# Reading a nanobody interface on a PqqD family chaperone

The target is a PqqD family peptide modification chaperone from Metabacillus, or possibly one domain of it.

Target sequence: MINKKPVLDYLINIKKAGKDTYLIRGRESWVLNDVAEEVCMLATGKNTVGEMSKLISTKFNEKENVVQDDIKDLLLYFERENIIKF

The binder is a 125-residue nanobody, numbered sequentially along its chain rather than by an antibody scheme.

Starting sequence: QVQLVESGGGLVQTGGSLRLSCAASGRVPNIFGVGWFRQAPGKEREFVSSIRLESGKTFYANSVKGRFTISRDNAKNTVYLQMNSLKAEDTAVYYCAAPVLGLGSPETAEYYQYWGQGTQVTVSS

Predicted complex (target, then binder):
Amino acid sequence: MINKKPVLDYLINIKKAGKDTYLIRGRESWVLNDVAEEVCMLATGKNTVGEMSKLISTKFNEKENVVQDDIKDLLLYFERENIIKF
Amino acid sequence: QVQLVESGGGLVQTGGSLRLSCAASGRVPNIFGVGWFRQAPGKEREFVSSIRLESGKTFYANSVKGRFTISRDNAKNTVYLQMNSLKAEDTAVYYCAAPVLGLGSPETAEYYQYWGQGTQVTVSS
């Protein structure tokens, strides 16, 4: 997975309401925290999972290996829900 | 919206076993992970165990390692906490919880948005 370049499904709309971020696709919606939002913003097809992990670890001041493991779990969920494609 | 319901609590003797269940109502695919917490009277709520549902990754508090096992059924709609070798200190109300989608510390109660009502576990001599 580390070398794959995930891309957010083009049918997903991202909407902020206060401190919460929502992904909306038709009648489906998901609530995200700030770190998951950043994953979505980086899922452009231009960043590998490794590059994404480094950028997020720097932005949120977290250890890169911890962030990478967490991002992989989140991306597996996103793939199952068709929120992203690799 | 996720609603969580715990079951399986009760009275058990020291050394005994119980299996707690956490059932999610609503859309099961919207659950990223499940954590178990417990709270004894007059004490702070403490982390017990958690599972990430897609990867199957598990976490345990040191006080329960080797005695408790968290698991999920094949349909990923129920999470279990198998509690073996129970001690008086395990007496508490046990809560299951689920986060919004996102990264954070699974040991931290603030990571979890949705909470069940709790189920009482009482361990007696």

The site on the target includes a strand from S29 to L32, the loop residue N33, and helical residues V35 and A36. Beside them lies a helical stretch bearing acidic D69, D70 and D73, then L74, L76, Y77, F78, R80 and E81.

Every structure and outcome here comes from computation, and none from an assay. Each variant is compared with the parent sequence, meaning the best design up to that point.

## The three binding loops

The first substitution is F to V at position 32, in CDR1, where the aromatic ring rests against the target's D73, L74 and Y77. Following this change, the complex is predicted to be less stable. The model cannot place the variant reliably, so its contacts are unknown. Valine may be too short to cover the same surface.

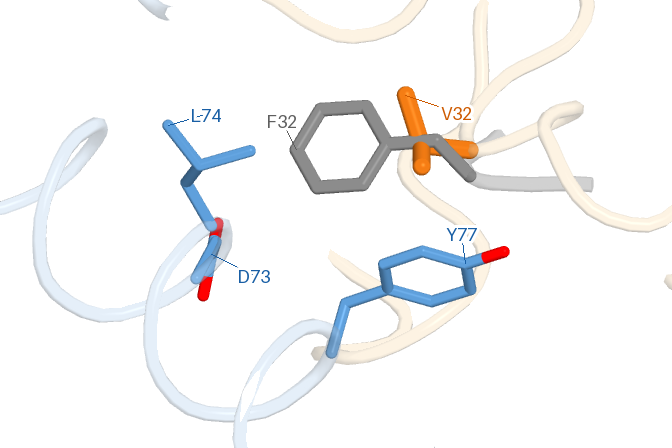
F to V at position 32 beside target D73, L74 and Y77, with the old side chain in gray, the new one in orange and target residues in blue. Each close-up shows one of several predicted models, with close polar atoms joined by dashes; some don't hold up in repeat predictions, and the text doesn't count them.

In CDR3, G to T at position 104 replaces a glycine that only grazes the target's D70. The predicted effect is to weaken binding. No dependable bound structure emerges, but the loop may need glycine's small size or backbone freedom here.

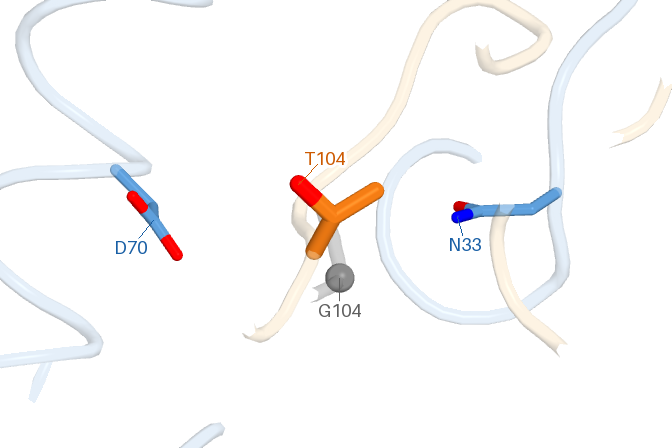
G to T at position 104, with target N33 and D70.

S to G at position 55 removes a CDR2 serine that hydrogen bonds to the target's D73. Relative to the parent sequence, the variant is expected to be a poorer binder. Its placement is uncertain, though glycine has no hydroxyl to offer the aspartate and may also loosen the loop.

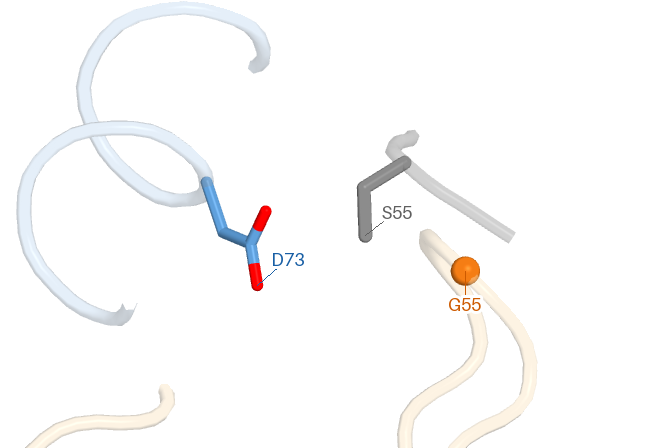
S to G at position 55, with target D73.

P to F at position 29 changes a CDR1 residue whose backbone hydrogen bonds to the target's R80. The modelled complex is less stable, with no trustworthy binding geometry. Proline may hold the backbone in a shape that suits this bond.

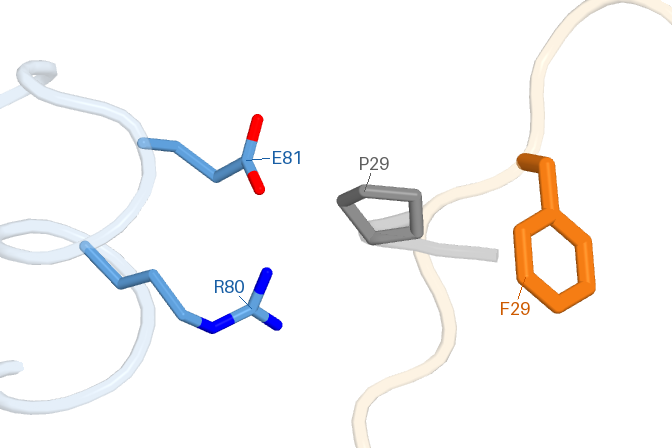
P to F at position 29, with the variant laid onto the earlier design's pose near target R80 and E81.

Back in CDR3, G to S at position 102 adds a side chain where glycine brushes the target's N33, A36 and L74. This is predicted to weaken binding. The model settles on no clear arrangement, and one possibility is that even serine crowds this spot.

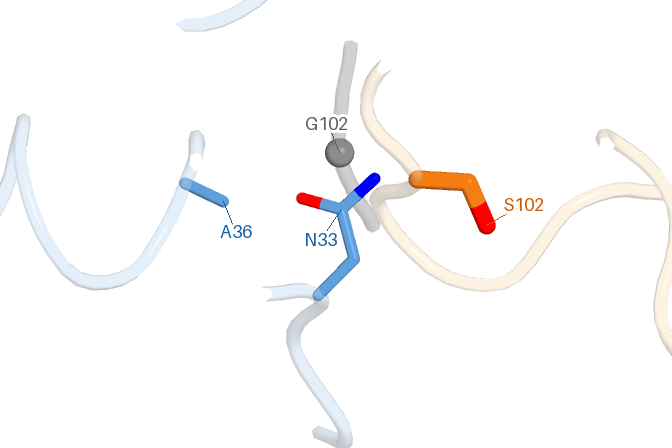
G to S at position 102, with the variant laid onto the earlier design's pose near target N33 and A36.

## The aspartates and the patch beside N33

K to R at position 57 alters a CDR2 lysine that forms a salt bridge with the target's D73. The substitution makes the nanobody a better predicted binder, and R57 is carried forward into the parent sequence.

The arginine bridges both D70 and D73 and lies against D69, while the binder's R52 and S55 gain close contact with D73. Its broad guanidinium group can donate hydrogen bonds in several directions, which probably suits clustered carboxylates better than lysine's compact tip.

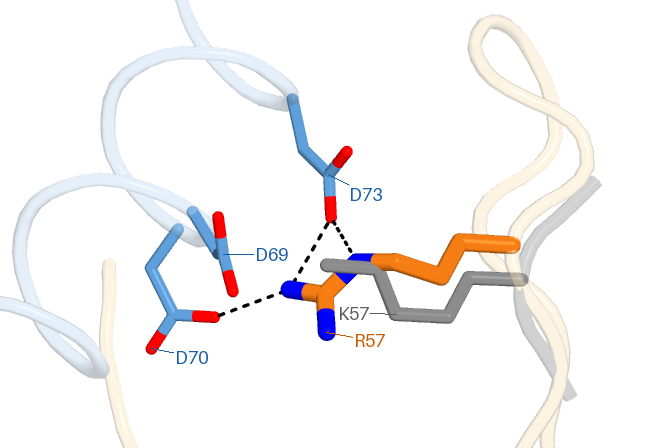
K to R at position 57, with target D69, D70 and D73.

Next comes L to P at position 103. This CDR3 leucine sits against the target's V35, D70, I71 and L74, and its backbone hydrogen bonds to N33. Following the substitution, the computed complex is much more stable, so P103 joins R57 in the parent sequence.

Proline gives up I71 but keeps the other contacts, and the neighboring G102 gains a backbone hydrogen bond to N33. The likely benefit is in loop shape: the ring restricts the backbone while still presenting a nonpolar surface to V35 and L74.

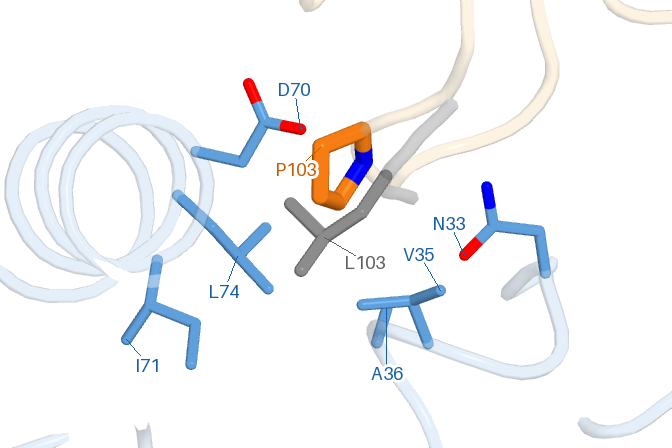
L to P at position 103, with target N33, V35, A36, D70, I71 and L74.

## Around Y77 and R80

N to S at position 30 shortens a CDR1 residue that makes a backbone hydrogen bond to the target's Y77. The predicted result is far weaker binding.

Serine makes only glancing contact with W30 and Y77, and the nanobody sits differently on the target. The binder's R52 loses its salt bridge and packing with D73, and S55 its packing there. Asparagine may help position the whole binding face, though the contacts do not explain why serine cannot.

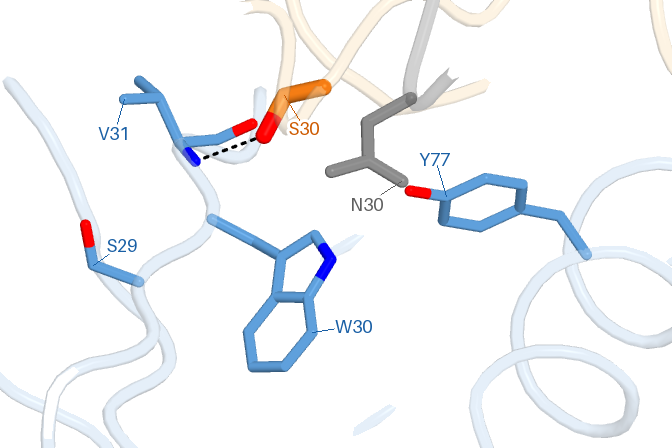
N to S at position 30, with the old binder laid onto the new pose near target S29, W30, V31 and Y77.

E to R at position 54 reverses a charge in CDR2. The glutamate lies along the target's L76, Y77 and R80 and forms a salt bridge with R80. Compared with the parent sequence, this variant is expected to bind far more poorly.

Arginine keeps the L76 contact but puts a positive charge close to R80. The binder's R52 and R57 also lose their salt bridges to D73, suggesting that repulsion at this end of the helix unsettles the rest of CDR2.

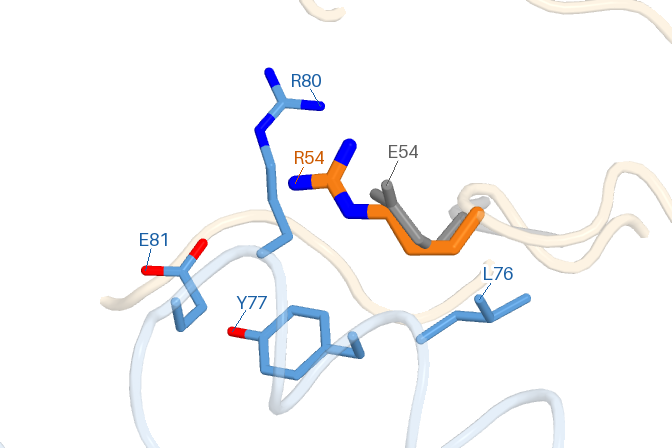
E to R at position 54, with target L76, Y77, R80 and E81.

F to S at position 32 puts a small polar residue in place of the ring, which in the current parent contacts the target's D73 and L74. The complex is predicted to be much less stable.

Serine finds no lasting partner. Elsewhere, the binder's N30 loses its bond to Y77 and R52 loses its hold on D73. New contacts appear, from binder P29 to Y77, V100 to L32 and P103 to A36, but they apparently cannot make up for the missing ring.

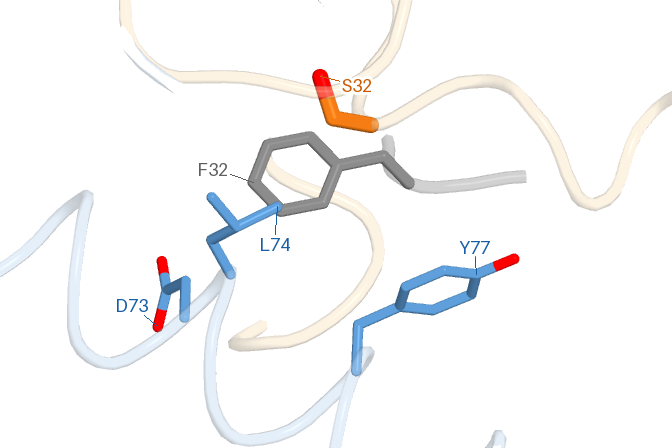
F to S at position 32, with target D73, L74 and Y77.

## CDR2 against D69, D70 and D73

R to K at position 57 restores the original lysine, now alongside P103. The arginine it replaces touches the target's D69 and bridges D70 and D73. In the model, this greatly weakens binding.

Lysine merely skims D69, without even the D73 bridge it made in the starting design. Packing is also lost from binder E54 to R80, S55 to D73 and P103 to L74. Positive charge alone seems insufficient, pointing again to arginine's reach and shape.

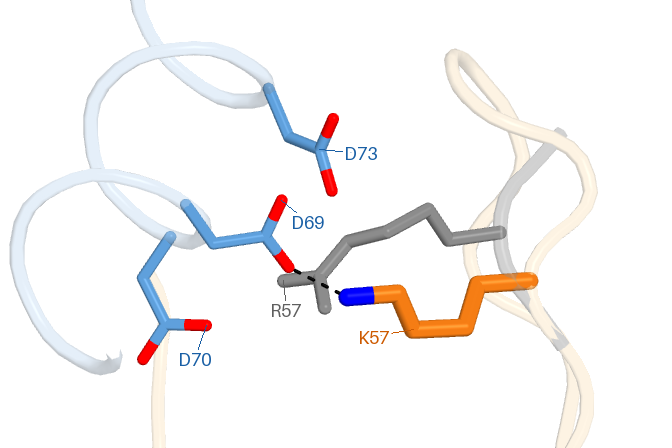
R to K at position 57, with target D69, D70 and D73.

R to N at position 57 exchanges the same aspartate-bridging arginine for a neutral amide. The variant is a much poorer predicted binder than the parent sequence. Asparagine makes no consistent contact with the target, and binder S55 no longer rests against D73. An amide can hydrogen bond, but this one is uncharged and probably too short to reach.

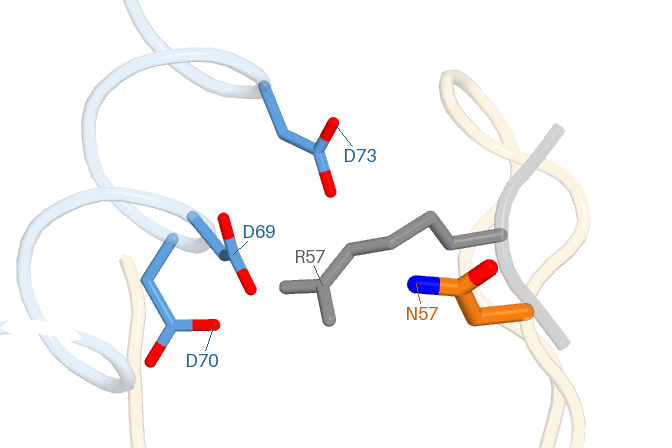
R to N at position 57, with target D69, D70 and D73.

## The surface around L74

P to Y at position 103 replaces the proline that contacts the target's V35, D70 and L74 and makes a backbone hydrogen bond to N33. Following this substitution, the modelled complex is far less stable, and its geometry is too uncertain to interpret. Tyrosine may be too bulky for a space that takes proline or leucine, and it removes the backbone restraint too.

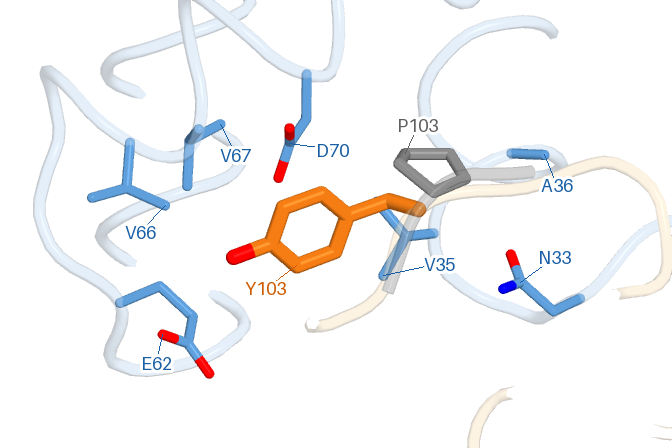
P to Y at position 103, with target residues including N33, V35, A36 and D70.

F to L at position 32 keeps a hydrophobic side chain where the ring meets the target's D73 and L74. The computed effect is a large loss of binding strength.

Leucine retains L74 but not D73. The binder's R52 and S55 lose their packing against D73, as does E54 against R80. Taken with valine and serine, this suggests that the position needs the size and flat face of phenylalanine.

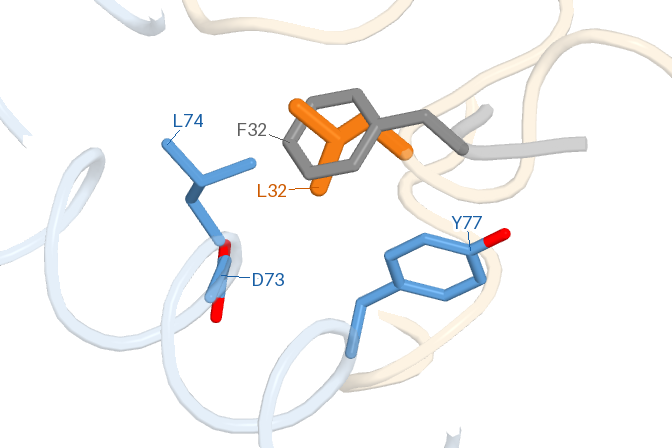
F to L at position 32, with target D73, L74 and Y77.

## Where CDR2 and CDR3 meet the target

R to A at position 57 trims the side chain spanning the target's D69, D70 and D73 to a methyl group. The nanobody is expected to be a far poorer binder for it.

Alanine has no persistent contact, and the binder moves on the target. N30 loses its bond to Y77, while R52 and E54 lose packing against D73 and R80, respectively. The arginine thus seems to help orient CDR1 as well as its own loop.

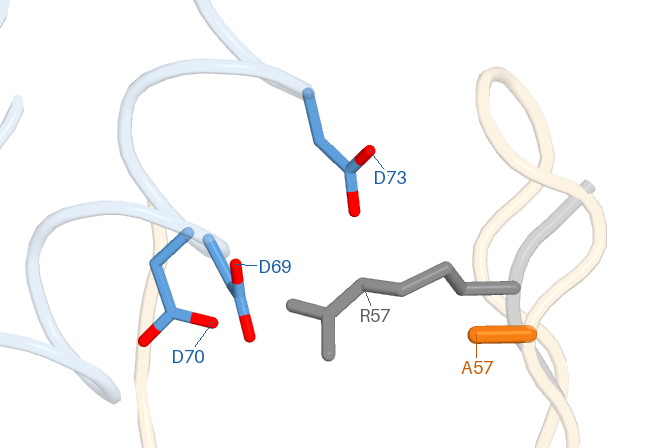
R to A at position 57, with target D69, D70 and D73.

G to D at position 102 changes the glycine whose backbone now hydrogen bonds to the target's N33. The predicted complex is much less stable, and the model offers no credible placement. As with serine, any added side chain may crowd the loop or distort its turn, and a charge near A36 and L74 could add to the cost.

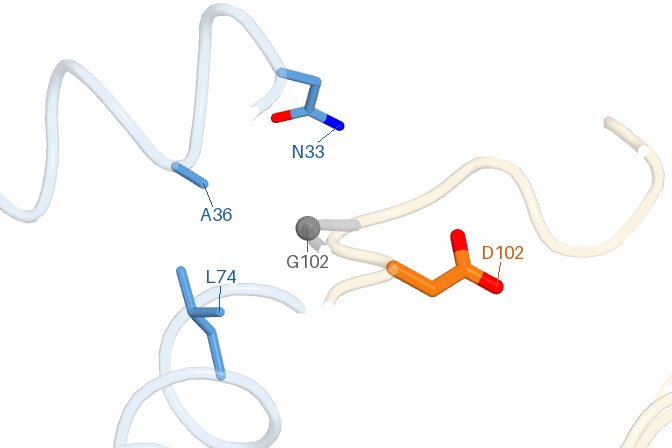
G to D at position 102, with target N33, A36 and L74.

## What this target wants

The best design carries K to R at position 57 and L to P at position 103. It is predicted to bind far better than the starting nanobody, with a confidently modelled interface.

Final sequence: QVQLVESGGGLVQTGGSLRLSCAASGRVPNIFGVGWFRQAPGKEREFVSSIRLESGRTFYANSVKGRFTISRDNAKNTVYLQMNSLKAEDTAVYYCAAPVLGPGSPETAEYYQYWGQGTQVTVSS

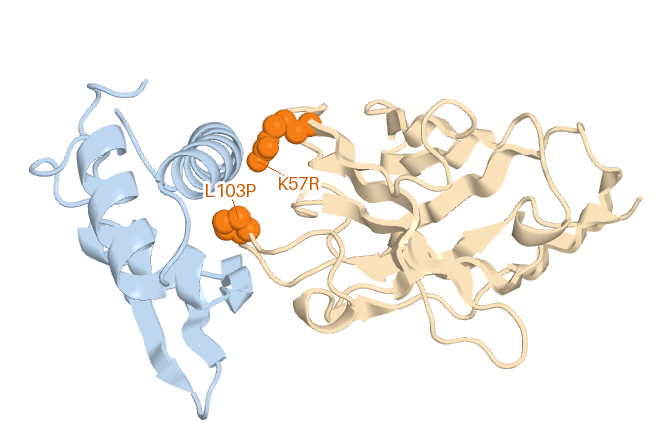
The whole final complex, with the target in pale blue, the binder in pale orange and the side chains that differ from the start as orange spheres.

The predictions favor charges matched to each part of the target's helix. At its aspartates, that means arginine at binder position 57, alongside R52 and the hydrogen-bonding S55. At the target's R80, it means an acidic side chain such as E54. Between these, the target's D73 and L74 favor the binder's aromatic F32, while P29 and N30 hold CDR1 against R80 and Y77.

In CDR3, the models favor compact, rigid P103 flanked by glycines at 102 and 104. Binder V100 and L101 lie along the target's strand, with L101 pairing its backbone with V31 and N33 and fitting among W30, L32, L74, Y77 and F78. Neither was varied, nor was R52, so their importance is inferred from contacts alone.

The predictions argue against a positive charge facing R80, smaller residues at binder positions 30, 32, 55 and 57, bulky aromatics at 29 and 103, and added side chains at 102 and 104.